# Editing a minibinder against a GNAT family acetyltransferase

The target was a GNAT family acetyltransferase from the Terrabacteria group.

Target sequence: MSKIPIMKTERLLLRPITHGDLEAIFDYSSSENVARYVTWQAHTSLEDTKAFMALIFNGYQQGNLMLWGIEYAGTIIGTIDFVTINDTHKYAEIGYVLSEDFWNKGFTTEATKKLIDFGFNELDLVSIQARCFEENIGSQKVMEKSGMQFEGLLRKSMLVKGQYQNVKMYAITDDYRNL

Starting binder sequence: DKVEEELERLLEFGDEHEDEFSEKEREILERLKEKFEKYKAAKDDGDRKRSYLMQLALIAYDFKEEYGGEADPVFLYYLNKFLAALADELYPFR

The predicted pose of the binder on its target:
Amino acid sequence: MSKIPIMKTERLLLRPITHGDLEAIFDYSSSENVARYVTWQAHTSLEDTKAFMALIFNGYQQGNLMLWGIEYAGTIIGTIDFVTINDTHKYAEIGYVLSEDFWNKGFTTEATKKLIDFGFNELDLVSIQARCFEENIGSQKVMEKSGMQFEGLLRKSMLVKGQYQNVKMYAITDDYRNL
Amino acid sequence: DKVEEELERLLEFGDEHEDEFSEKEREILERLKEKFEKYKAAKDDGDRKRSYLMQLALIAYDFKEEYGGEADPVFLYYLNKFLAALADELYPFR
């Protein structure tokens, strides 16, 4: 897909990131707290962030990247994406990151619910999944509040920054909206 | 190492077709080669290797953005495969 749609929630605008978002993205990507539960290291310079953004812009050009910037009050405070999409079996996985200044305000849950709705209604998915490290309680709460159900703990399933992590798997299926 | 494989393929294509390229294409090939040697020389220094990979991504994408409309299509094919491998290496699973 060469262009993703712009979407709105109660408080958020979900849109493609652009070159003008550089400093906002660096601000949260340079936080060790933000990087704690992701696979990448905190950014140490604007060049790190430019490289990240270059990979995203390339993904947009190739038409394979479904990633939105999460905009609140005129600035990007995070990203949310379909990390994988399987069009044969109609499932996808959601991933996200949010600026620590905006944690615990329901923003990630709000964005996640919007992507779930989009995935079921516009992409005809039947299952939408997410995962988090066992220790990432905040992400676990986001998945639960988004209506996802716990499906299992995968022990030592990811090698991240030299450590094997236990991963919690969550999913929601398209029939929930008919109940 | 998928990143090394894709960059090596791009550089081999570049060496085989050097006289068919513009000055800009030859210039970026030299920049990629130089940075790749530094990446390989970093050995077990994971932070330095990651920094070089991020610099390689920026070099490749900046060329594509500025000169991609004029570049050889096969050169762009290899460049895009290298960029995709970089994305997978640097940002797996988020």

No experimental measurements stand behind these structures or binding outcomes; all are computed predictions.

## Round 1: L58E/L83Q

In silico, the L58E/L83Q variant's affinity declined sharply relative to the starting design. Binder Leu58, on helix 3, had rested against target Lys50, and binder Leu83, on helix 4, against target Asn58. With both made polar, the binder could not be placed reliably. Lost hydrophobic packing was a plausible cause, though neither edit could be blamed alone.

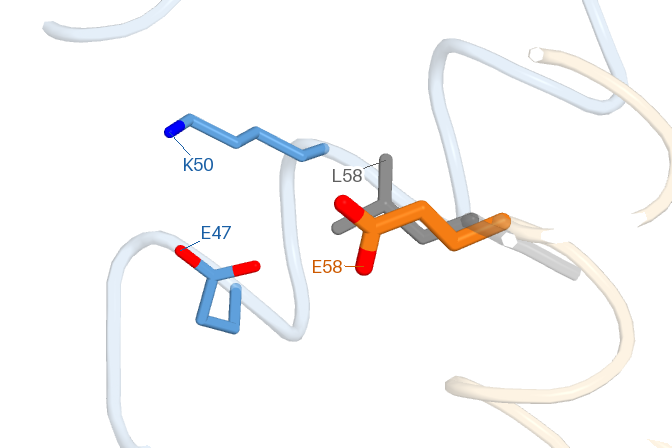
L58E near target Glu47 and Lys50, with the old side chain gray, the new one orange and target residues blue. Here and below, any dashes link polar atoms that lie close in one sampled model; the description keeps to bonds found in a majority of the models.

## Round 2: M54K

Relative to the running best, M54K made a far better predicted binder. The methionine on helix 3 had lain against target Asp48 and Ala51. Lysine, also long and flexible, kept those contacts and added a salt bridge to Asp48, which probably explained the gain. The edit was carried forward.

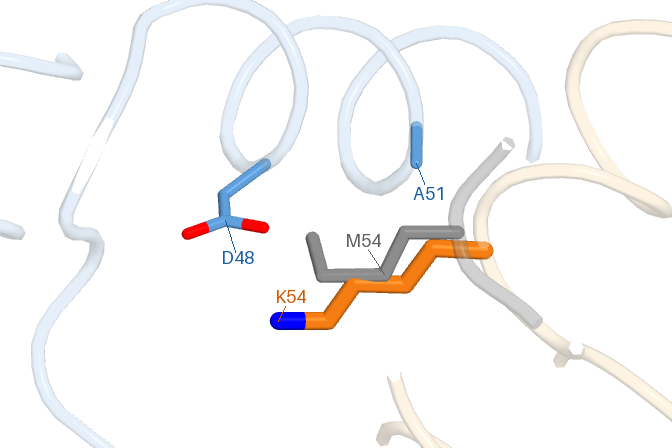
M54K beside target Asp48 and Ala51.

## Round 3: K64L/L83V

The computed effect of K64L/L83V on binding was strongly negative. Binder Lys64, on helix 3, had hydrogen-bonded to target Asn58 and Gln61, which a leucine side chain cannot do, while valine offered less reach from position 83 toward target Asn58. No trustworthy complex emerged to show which change mattered.

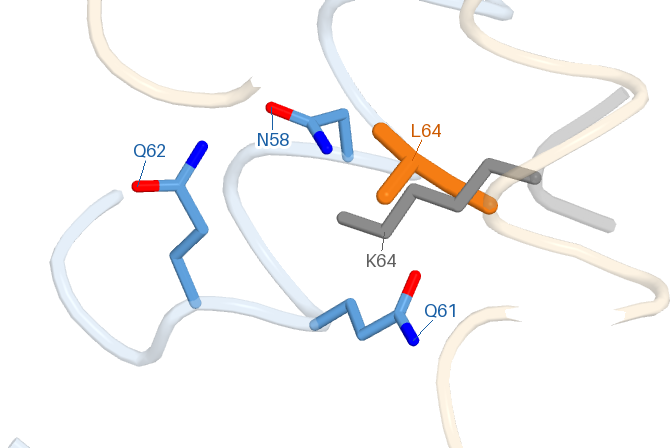
K64L with target Asn58, Gln61 and Gln62.

## Round 4: K64N

With K64N introduced, the binder's predicted affinity fell steeply. Asparagine still hydrogen-bonded to target Asn58 but not to target Gln61, which also lost its bond to binder Tyr61. Polarity alone seemed insufficient without lysine's length.

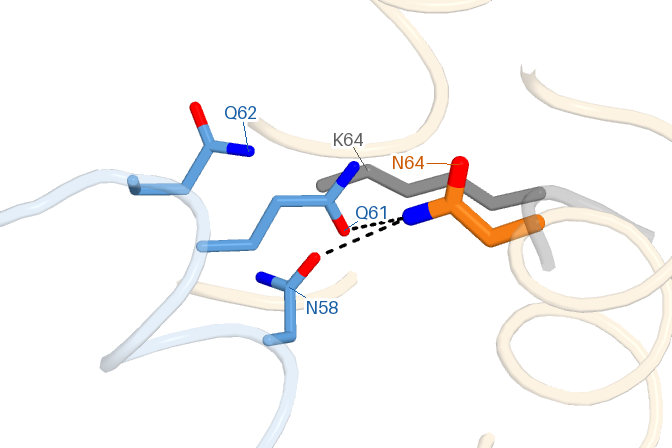
K64N with target Asn58, Gln61 and Gln62.

## Round 5: K54F/A84S

The K54F/A84S variant was predicted to lose much of its affinity. Phenylalanine removed the charge that had paired with target Asp48, whereas binder Ala84, on helix 4, had made no lasting target contact. That made the salt bridge the likelier culprit, but the edits were not separated and the variant's placement was uncertain.

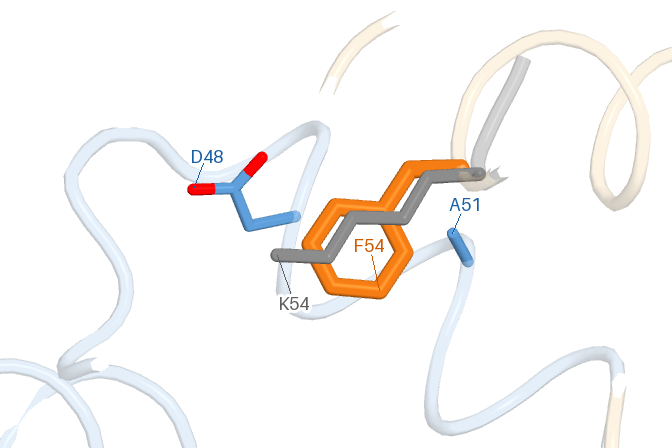
K54F beside target Asp48 and Ala51.

## Round 6: L83V/R94K

L83V/R94K on the binder sent modelled binding far below the running best. Binder Leu83 had leaned on target Asn58, while Arg94, ending the binder's terminal loop, had only grazed target Val38, Trp40, Phe52 and Val97. Both edits were chemically conservative, yet no dependable binding mode remained, leaving the cause unresolved.

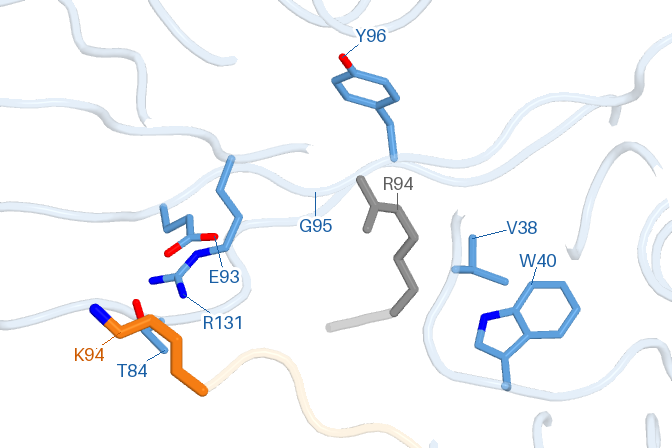
R94K, overlaid on the earlier design's pose, with target Val38, Trp40, Thr84, Glu93, Gly95, Tyr96 and Arg131.

## Round 7: N80S/L83M

In silico, the N80S/L83M variant's affinity improved greatly over the running best. On binder helix 4, Ser80 kept the asparagine's contact with target Gln62 and added hydrogen bonds to it and to target Asn58, including a backbone bond to the latter. Binder Met83 stayed against Asn58 and also reached target Leu55.

Elsewhere, binder Tyr61 left target Asn58 and Gln61 to lie against and hydrogen-bond with target His19, and binder Pro92 gained a backbone bond to target Thr39. A small hydroxyl among amides and a flexible nonpolar chain beside a leucine both made chemical sense, so either edit may have helped. Both were carried forward.

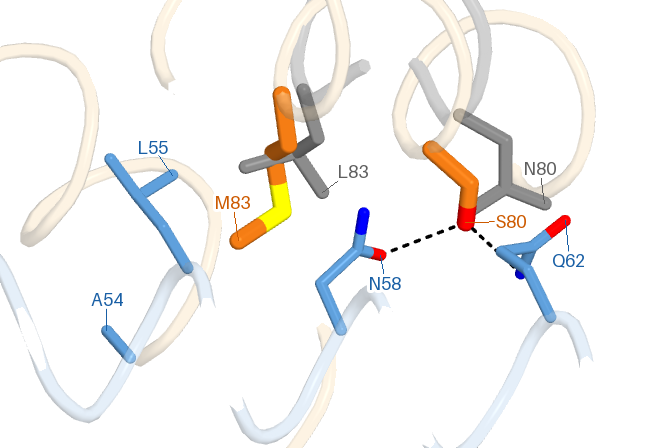
N80S/L83M with target Ala54, Leu55, Asn58 and Gln62.

## Round 8: E65D

Relative to the running best, E65D made a poorer predicted binder. The glutamate on helix 3 had just brushed target His19 and Gln61, and the shorter aspartate held no persistent contact. Reach may have mattered, though such faint contacts explained little.

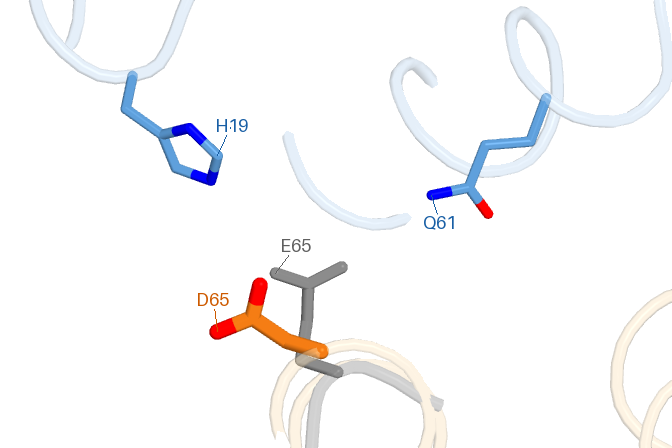
E65D near target His19 and Gln61.

## Round 9: Y91W

The computed effect of Y91W on binding was negative. In the terminal loop, tryptophan met target Trp40, Phe52 and Leu55 just as tyrosine had, but binder Phe93 lost contact with target Arg131. The larger ring may have shifted the loop without gaining a partner.

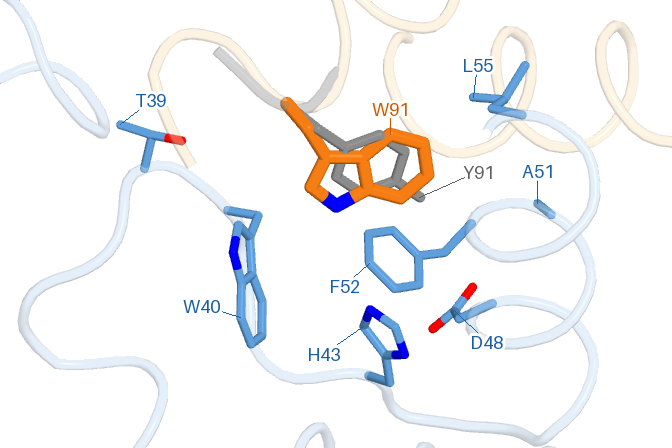
Y91W among target Thr39, Trp40, His43, Asp48, Ala51, Phe52 and Leu55.

## Round 10: K54E/L58V

With K54E/L58V introduced, predicted affinity fell sharply. Glutamate put a negative charge beside target Asp48, replacing the salt bridge with likely repulsion. Valine kept the leucine's contact with target Ala51 but fell short of target Lys50, so both edits may have hurt. The binder also lost Ser80's packing against target Gln62, Pro92's bond to target Thr39 and Phe93's contact with target Arg131.

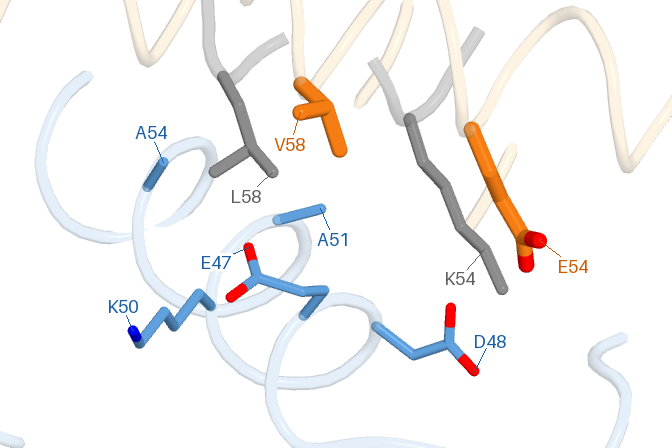
K54E/L58V with target Glu47, Asp48, Lys50, Ala51 and Ala54.

## Round 11: R50F

The R50F variant was predicted to lose affinity. Binder Arg50, on helix 3, had only skimmed target Gln41, and phenylalanine found no stable partner. The backbone bond from binder Pro92 to target Thr39 disappeared too, but the contacts offered no clear explanation.

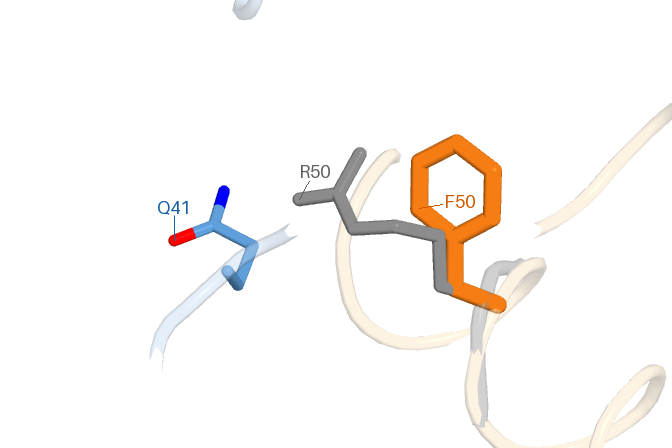
R50F near target Gln41.

## Round 12: A87L

A87L on the binder moved modelled binding up against the running best. The alanine on helix 4 had touched target Leu55; leucine extended to target Ile56 as well, probably filling spare hydrophobic space. Binder Arg94 also settled against target Leu67 and Asp81, although binder Pro92 lost its backbone bond to target Thr39. The edit was carried forward.

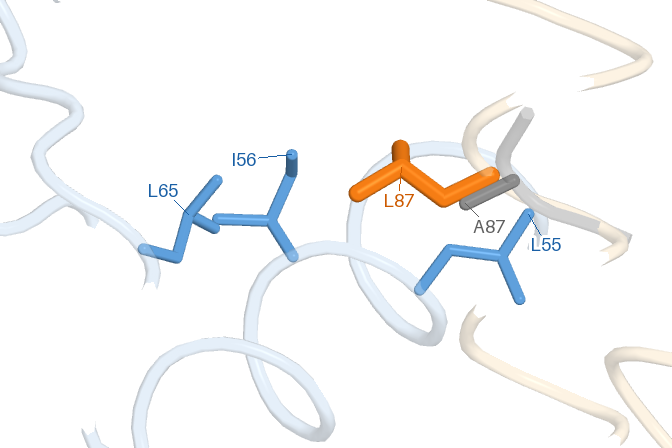
A87L with target Leu55, Ile56 and Leu65.

## Round 13: L58P

In silico, the L58P variant's affinity declined steeply relative to the running best. Proline gave up the leucine's contacts with target Lys50 and Ala51, and binder Lys54 also came away from Ala51. Lacking a backbone amide hydrogen, proline may have distorted helix 3 as well.

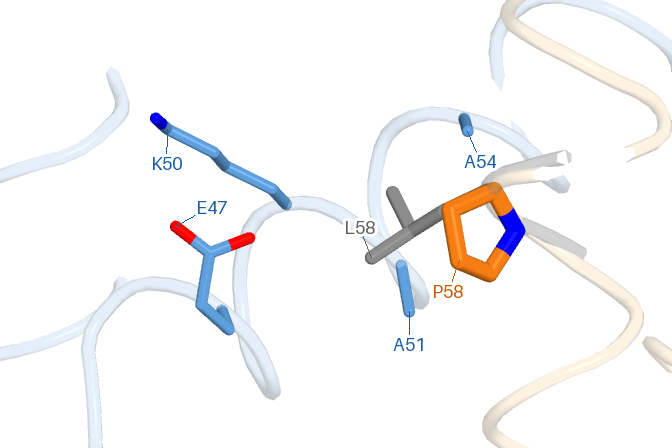
L58P near target Glu47, Lys50, Ala51 and Ala54.

## Round 14: K54D

Relative to the running best, K54D made a weaker predicted binder. Aspartate still touched target Ala51 but set a like charge beside target Asp48. Contacts around binder Leu87 and the terminal loop shifted, with both gains and losses. As a lone edit, it supported the inference that position 54 benefited from positive charge.

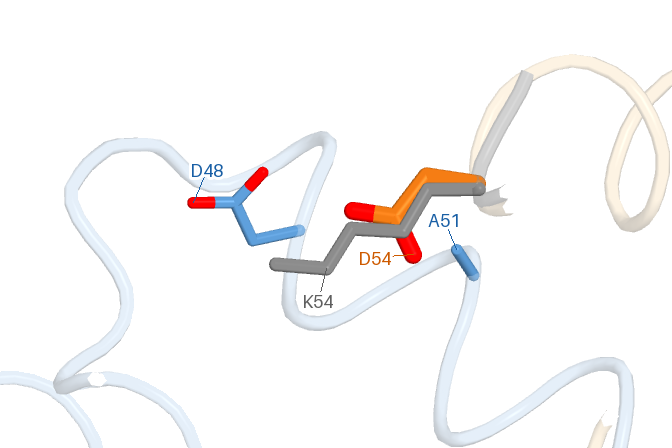
K54D beside target Asp48 and Ala51.

## Round 15: K64Q/L90M

The computed effect of K64Q/L90M on binding was negative. Glutamine, like asparagine earlier, kept the hydrogen bond to target Asn58 and lost that to target Gln61. At position 90 on helix 4, leucine and methionine alike only grazed target Trp40 and Leu55. Binder Phe93 also left target Val83. The missing Gln61 bond seemed the likelier cause, though L90M could not be excluded.

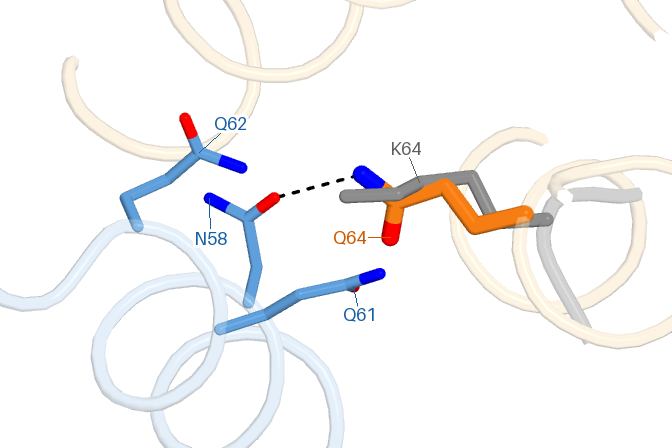
K64Q with target Asn58, Gln61 and Gln62.

## Round 16: A57I

With A57I introduced, predicted affinity fell heavily. Isoleucine on helix 3 kept the alanine's contact with target Leu55 and added target Ala51. Binder Met83 and Leu87 picked up target Ala54 and Leu65, respectively, while binder Phe93 lost target Val83. These contacts did not explain so large a drop; perhaps the bulky, beta-branched side chain crowded closely set helices.

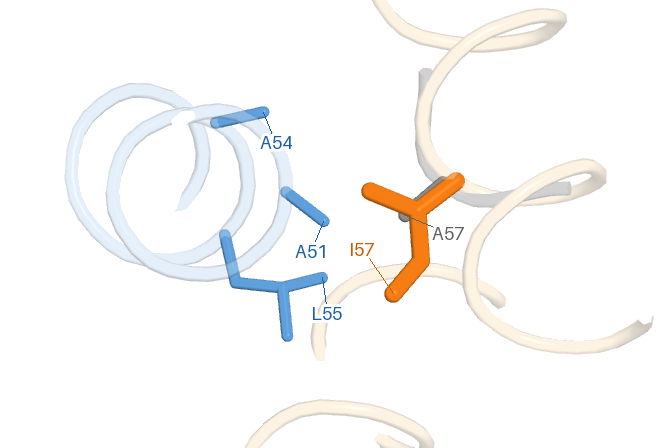
A57I with target Ala51, Ala54 and Leu55.

## Round 17: L58Y/S80A

The L58Y/S80A variant was predicted to lose a great deal of affinity. Tyrosine kept target Ala51 but traded target Lys50 for Glu47 and Asp48, hydrogen-bonding to the latter. Alanine retained the backbone bond to target Asn58 and contact with target Gln62, but lost the serine's side-chain bonds to both.

Despite some new packing elsewhere, binder Lys54 and Ala57 parted from target Ala51 and Leu55, respectively, and binder Tyr61 lost its bond to target His19. A displaced helix 3, the missing serine hydroxyl or both could have been responsible.

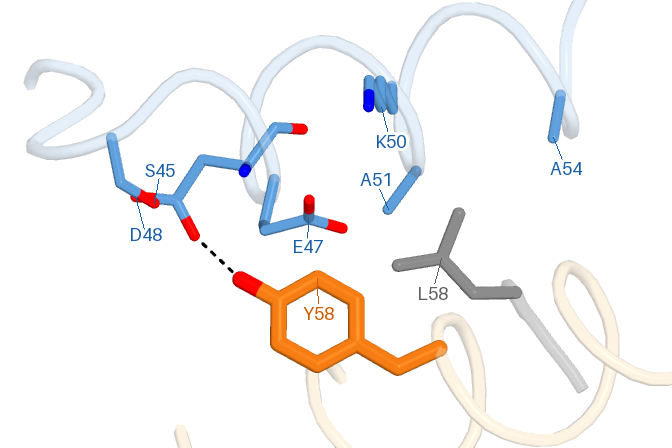
L58Y among target Ser45, Glu47, Asp48, Lys50, Ala51 and Ala54.

## What the target wants from a binder

The best design overall came from round 12 and carried M54K/N80S/L83M/A87L. Its predicted binding was far better than the starting design's, and its interface was modelled with confidence.

Final binder sequence: DKVEEELERLLEFGDEHEDEFSEKEREILERLKEKFEKYKAAKDDGDRKRSYLKQLALIAYDFKEEYGGEADPVFLYYLSKFMAALLDELYPFR

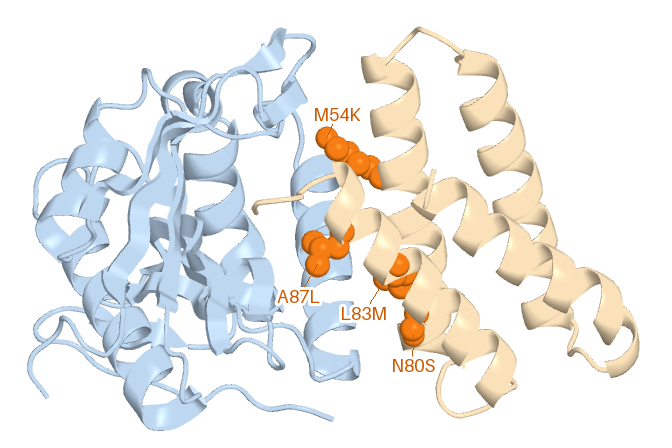
The final complex, with the target pale blue, the binder pale orange and side chains that differ from the start as orange spheres.

On binder helix 3, the predictions favored a long, positive side chain at position 54 facing target Asp48, a small Ala57 against target Leu55, and Leu58 over target Lys50 and Ala51. They also favored Lys64, long enough to bond with both target Asn58 and Gln61. Binder Tyr61, never varied, lay against target His19, Ala54 and Phe57.

On helix 4, they favored the small, polar Ser80 by target Asn58 and Gln62 together with the flexible Met83, and a larger hydrophobic Leu87 over target Leu55 and Ile56. Binder Met83 and Leu86 helped cover that same Leu55. In the terminal loop, Tyr91 was preferred to tryptophan against target Trp40, Phe52 and Leu55. Binder Pro92 met target Thr39, Phe93 met target Val83, Arg131 and Met158, and Arg94 formed a salt bridge with target Asp81, though none of these was tested alone.

The predictions argued against acids facing target Asp48, shorter side chains at binder positions 64 and 65, phenylalanine at 50, proline at 58 and added bulk at 57 or 91. Extra contact alone was a poor guide: enlarging an alanine beside target Leu55 was favored at binder position 87 and strongly disfavored at 57.